Side-chain chemistry of a minibinder against a Bacillus DUF960 protein

This site on a DUF960 domain-containing protein from Bacillus asks a binder to cover nonpolar side chains while accommodating the polar groups among them. Its strands present proline, leucine and tyrosine, and the adjoining loops add a tryptophan and acidic residues. The binder is a helical protein of 75 residues. All structures and outcomes here are computed rather than measured, so real binding may differ.

Target sequence: MANELNISGVSPILLQHIKKWRLYRETDRDAIYTIELAAVYHSRTIVVLFKDVSAVTIRDMETLSDLSDGLLHIEMQPQGMYLVEEWEEQTFRFYCRQYEVTEVE

Starting binder sequence: SLEEERQRLIRRMEKFSEYYEKVQKQVKSEELDEKKAELERLIAFAKENTGEESVKEAKEILRNLYLWLSDFFFN

Backbone model:
Amino acid sequence: MANELNISGVSPILLQHIKKWRLYRETDRDAIYTIELAAVYHSRTIVVLFKDVSAVTIRDMETLSDLSDGLLHIEMQPQGMYLVEEWEEQTFRFYCRQYEVTEVE
Amino acid sequence: SLEEERQRLIRRMEKFSEYYEKVQKQVKSEELDEKKAELERLIAFAKENTGEESVKEAKEILRNLYLWLSDFFFN
Repeated sequence: MANELNISGVSPILLQHIKKWRLYRETDRDAIYTIELAAVYHSRTIVVLFKDVSAVTIRDMETLSDLSDGLLHIEMQPQGMYLVEEWEEQTFRFYCRQYEVTEVE
Repeated sequence: SLEEERQRLIRRMEKFSEYYEKVQKQVKSEELDEKKAELERLIAFAKENTGEESVKEAKEILRNLYLWLSDFFFN
């Protein structure tokens, strides 16, 4: 079934167990950063790639490591960027231009 | 301690309730309203029941409400 990520520009994603959280550049020739988030969802792994990220805030790596059930909030902003944040503890927050959700079996 | 765990759980539920309110302003759905009411009953249950088994039960129900909300938007 094709994923429809939101009904009204809001996409909550349950994060049952974060397996990977990475911030990196694909190339050293520009300042375009990617965040990769891998987490468990319904006993499967989902991978979300957030492209062209900015204004990254991470509050506490220990809180992020301990997040067993959390809510990833993704919301389209008026200017065409997405706001991405962990809703309950505000463990991370950033903006991105695009994101992709992939299920891994 | 168990009491600290219960209080953290109640705070989580209250934050989740705030999220439902945010979503309800953007999406009108009888199902969302019913799930919000279910969450409010769970909060009341957790505040009134302090035993270890009650806390474990509330955690499981909360997890199912999280899964439901995520599925609602992805399906």

The binder's first helix lies against target Leu71, His73, Trp87 and Glu88, while its third runs past target Pro12, Leu14, Tyr41 and His42. Each variant is made from and compared with the template, meaning the best design up to that point.

N75D changes the binder's terminal asparagine, which only grazes target Met1. The predicted effect is neutral, and the mutation is not kept. Asp75 finds no lasting partner on the target, suggesting that this position contributes little.

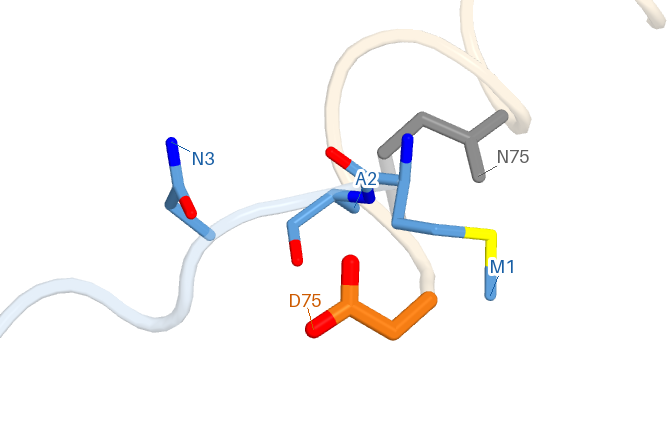
N75D near target Met1, Ala2 and Asn3, with the old binder overlaid on the new pose, the old side chain gray, the new one orange and target residues blue. In every panel, a dashed line is a polar contact in that particular model; the text follows the consensus of the predictions, so the two can differ.

Y19W and Y66N replace two binder tyrosines together. Tyr19 rests against target Pro12, Leu71, His73 and Trp87 and hydrogen bonds to His73, while Tyr66 touches target Leu14 and hydrogen bonds to Glu88. The pair is predicted to impair binding and is dropped. The variant cannot be placed reliably on the target. Tryptophan may be too bulky or asparagine too short, but their effects cannot be separated.

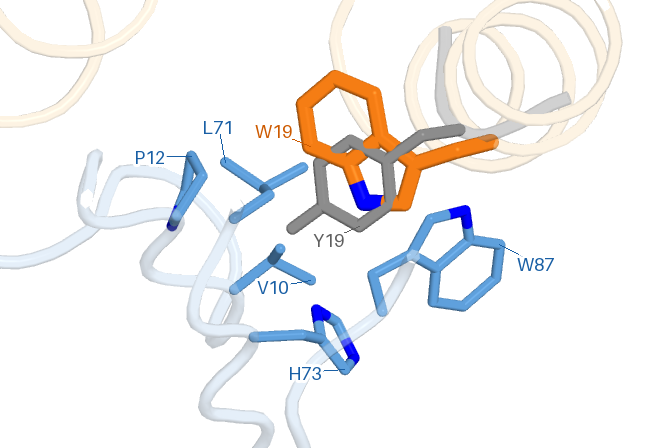
Y19W overlaid on the template's pose, with target Val10, Pro12, Leu71, His73 and Trp87.

K15G removes a first-helix side chain that lies against target Glu88, at a position whose backbone hydrogen bonds to target Trp87. The variant is inferior by the score, and the template stands. No dependable pose emerges. Glycine's flexibility may weaken the helix that presents this part of the interface.

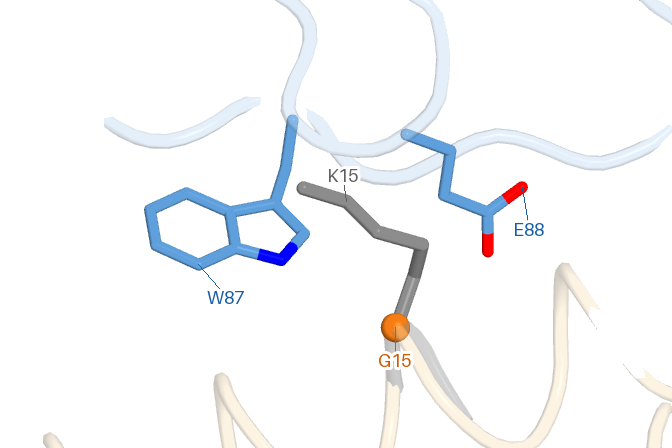
K15G overlaid on the template's pose, with target Trp87 and Glu88.

Y66K replaces the third-helix tyrosine that touches target Leu14 and hydrogen bonds to Glu88. It is predicted to improve binding, and this variant becomes the template. Lys66 keeps the Leu14 contact, forms a salt bridge with Glu88 and hydrogen bonds to the backbone of target Asp69. Binder Arg12 also gains interactions with target Ser68 and Glu89. Lysine probably suits this spot because its hydrocarbon stem can cover the leucine while its charged tip reaches the acidic patch.

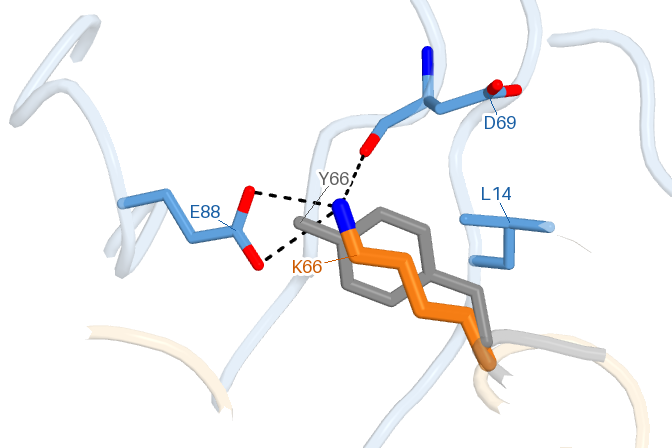
Y66K with target Leu14, Asp69 and Glu88.

K15E reverses the charge of binder Lys15, which now leans on both target Trp87 and Glu88. Predicted binding is essentially unchanged, so lysine stays. Glu15 sits near the like charge of Glu88, and binder Arg12 loses its hydrogen bonds to the target backbone, while binder Lys22 and Gln26 gain contacts with target His73 and Glu75, respectively. These changes may offset each other, and a positive charge at position 15 appears dispensable.

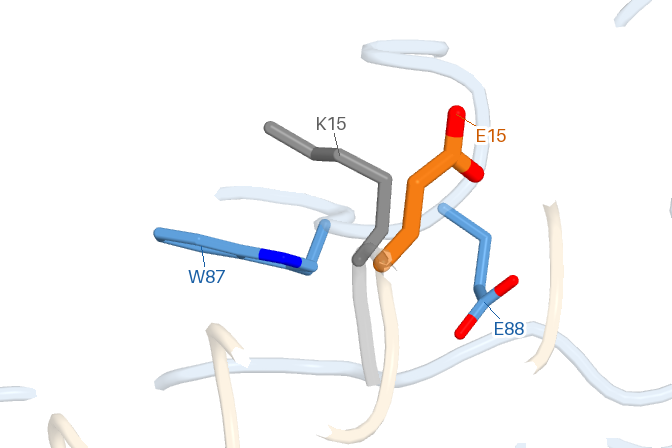
K15E with target Trp87 and Glu88.

F74N, at the end of the third helix, replaces a ring that contacts target Ile13, Tyr41, Ile46 and Val101. The predicted effect is positive, and the mutation joins Y66K in the template. Asn74 trades those contacts for hydrogen bonds to target Ser11 and the backbone of Pro12. A smaller polar residue may fit beside this strand more easily than phenylalanine, however well packed the ring looks.

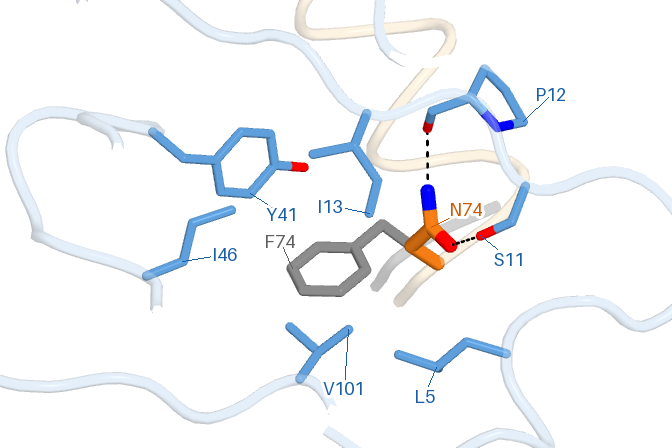
F74N with target Leu5, Ser11, Pro12, Ile13, Tyr41, Ile46 and Val101.

K66W puts tryptophan in place of the binder lysine that links target Leu14, Asp69 and Glu88. It is predicted to impair binding and is not kept. Trp66 retains only the Leu14 contact, and binder Arg8 and Arg12 lose polar interactions as well. This supports the inference that position 66 benefits more from a charged tip than from aromatic surface.

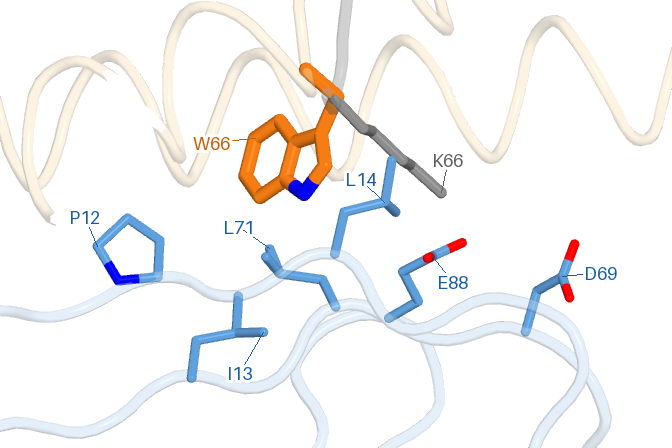
K66W with target Pro12, Ile13, Leu14, Asp69, Leu71 and Glu88.

F73M changes a third-helix phenylalanine that sits against target Pro12. The variant is superior by the score and becomes the template. Met73 still covers the proline, and its backbone now hydrogen bonds to target Asn6. A flexible side chain may let the end of the helix settle more comfortably while preserving the nonpolar contact.

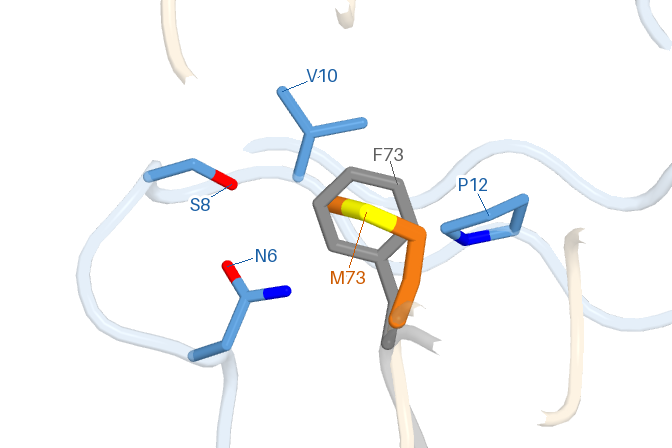
F73M with target Asn6, Ser8, Val10 and Pro12.

S70R replaces a third-helix serine that hydrogen bonds to the backbone of target Pro12 and to Tyr41. The predicted effect is negative, so serine stays. Arg70 touches target Leu14 and still bonds to Tyr41, but the backbone bond disappears, the binder shifts, and its Asp71 loses a hydrogen bond to Tyr41. The helix probably passes too close to the target here to take a long side chain without moving.

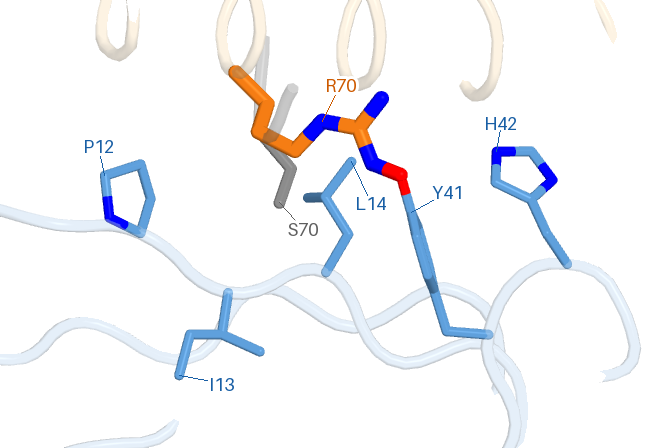
S70R with target Pro12, Ile13, Leu14, Tyr41 and His42.

L67G removes a third-helix leucine that contacts target Leu14, Tyr41 and His42. The variant is about level by the score, and the template keeps leucine. Gly67 hardly reaches those residues, while binder Leu69 picks up a contact with target Pro12. The contacts do not clearly explain why losing so much side chain is tolerated.

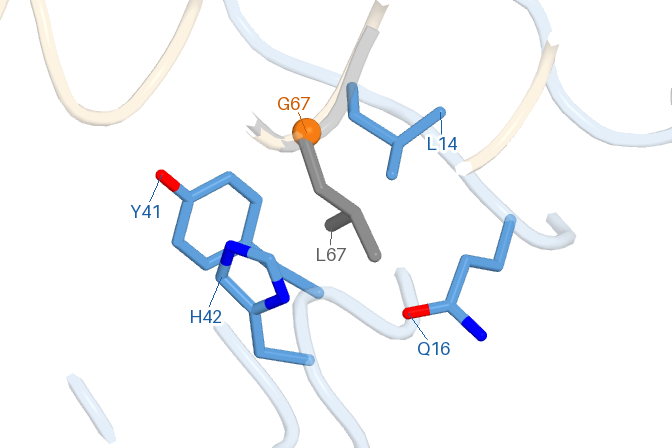
L67G with target Leu14, Gln16, Tyr41 and His42.

N74S shortens the binder asparagine that hydrogen bonds to target Ser11 and Pro12. The predicted effect is neutral, and asparagine remains. Ser74 only brushes target Ser11 and Tyr41. Because it does about as well without those bonds, the earlier gain from F74N may owe more to removing phenylalanine than to anything specific about asparagine.

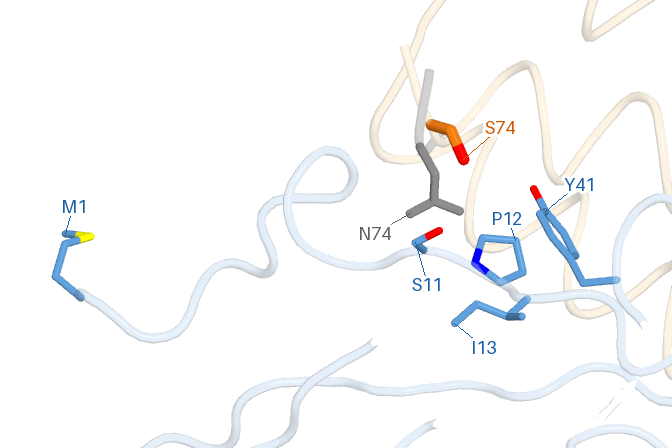
N74S with target Met1, Ser11, Pro12, Ile13 and Tyr41.

K15E and K66I replace two binder lysines: Lys15, which contacts target Trp87 and Glu88, and Lys66, which engages target Leu14, Asp69 and Glu88. The combination is predicted to impair binding severely and is discarded. The binder has no reliable placement. Since K15E alone is neutral on an earlier template, suspicion falls on K66I, though removing both positive charges beside Glu88 and adding a negative one may compound the damage.

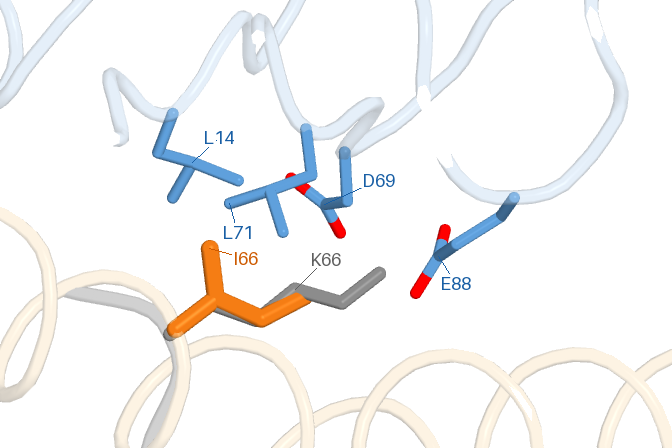
K66I overlaid on the template's pose, with target Leu14, Asp69, Leu71 and Glu88.

K15S puts serine in place of the binder lysine that lies along target Glu88 and bonds through its backbone to Trp87. The variant is inferior by the score and is set aside. Ser15 keeps the backbone bond and adds a hydrogen bond to Trp87, but the Glu88 contact goes, as do contacts from binder Arg8 and Arg12 to target Glu89. With glutamate tolerated and both glycine and serine unfavorable, this position seems to prefer a long, helix-favoring residue.

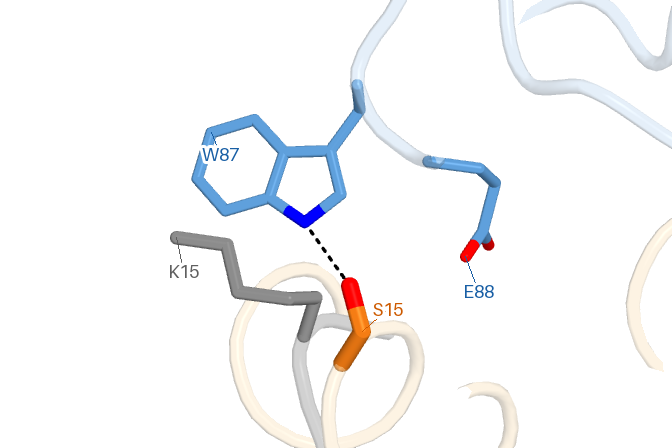
K15S with target Trp87 and Glu88.

M73R replaces the binder methionine that covers target Pro12 and bonds through its backbone to target Asn6. Predicted binding is about the same, and methionine stays. Arg73 lies against Pro12 without the Asn6 bond, which suggests that a flexible, unbranched chain over the proline matters more than that bond does.

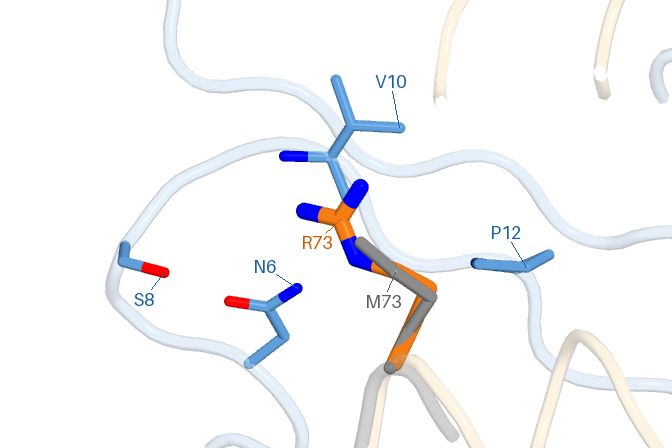
M73R with target Asn6, Ser8, Val10 and Pro12.

R63K and L69M both alter the third helix, where Arg63 forms a salt bridge with target Asp69 and binder Leu69 only skims target Pro12. The predicted effect is negative, and neither is kept. Lys63 still touches Asp69 but lacks the salt bridge, Met69 remains peripheral, and other binder contacts with target Asn6, Tyr41 and His42 are lost. Lysine's shorter reach is a plausible cause, but neither mutation is tested alone.

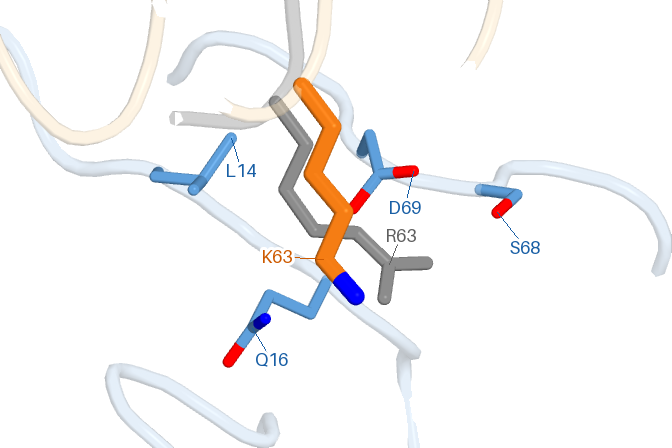
R63K with target Leu14, Gln16, Ser68 and Asp69.

F16L and K22M both alter the first helix, where Phe16 contacts target Leu71 and Lys22 forms a salt bridge with target Glu75. The pair is predicted to improve binding, and both enter the template. Leu16 makes only glancing contact with target Leu71, Trp87 and Glu88, as does Met22 with target Val10 and His73. Meanwhile, binder Arg8, Lys15 and Lys66 gain packing against target Glu89, Trp87 and Asp69, respectively. The benefit may come indirectly from how the helices settle, and it cannot be assigned to either mutation.

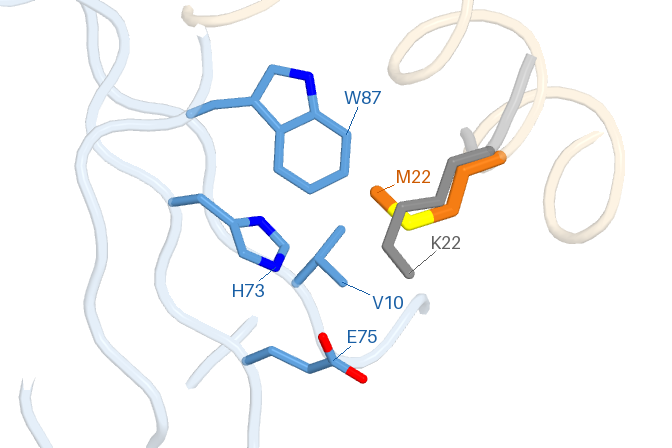
K22M with target Val10, His73, Glu75 and Trp87.

R12F and M73I change one residue on each interface helix. Binder Arg12 hydrogen bonds to the backbone of target Ser68 and Asp69, forms a salt bridge with Glu88 and touches Glu89, while binder Met73 contacts target Asn6 and Pro12. The variant is far inferior by the score and is dropped. Phe12 rests against target Leu71, Trp87 and Glu88 with none of arginine's polar bonds, Ile73 scarcely reaches the target, and the pose moves. Losing the arginine's network is a likely cause, although the branched isoleucine may contribute.

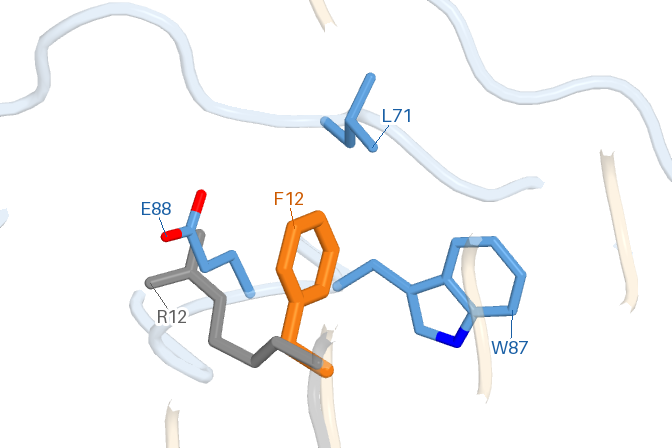
R12F with target Leu71, Trp87 and Glu88, the old binder overlaid on the new pose.

The best design overall carries F16L, K22M, Y66K, F73M and F74N. It is far superior to the start by the score, and its interface is predicted with confidence.

Final binder sequence: SLEEERQRLIRRMEKLSEYYEMVQKQVKSEELDEKKAELERLIAFAKENTGEESVKEAKEILRNLKLWLSDFMNN

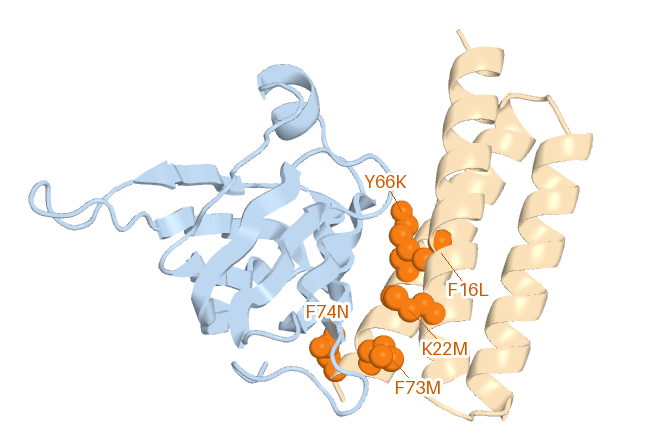
The final complex, with the target pale blue, the binder pale orange and side chains that differ from the start as orange spheres.

The predictions favor a binder that brings long, positively charged side chains to target Asp69, Glu88 and Glu89. The evidence is clearest at binder position 66, where lysine outperforms tyrosine and tryptophan. Binder Arg8, Arg12 and Arg63 complete this network, although Arg8 is untested and the other two are changed only in pairs. Binder Tyr19 spans target Pro12, Leu71, His73 and Trp87, and binder Asp71 bonds to target Tyr41 and His42, so both look worth preserving, mainly on structural grounds.

Elsewhere on the binder, the predictions favor a long, helix-forming residue at 15, a small one such as serine at 70, a flexible chain at 73 and a small polar residue at 74, with Leu16 and Met22 taken together. Positions 67 and 75 tolerate the substitutions tried. The choices to avoid are glycine or serine at 15, aromatic rings at 66, arginine at 70, phenylalanine at 73 or 74, and combinations that strip positive charge from positions 12 or 66.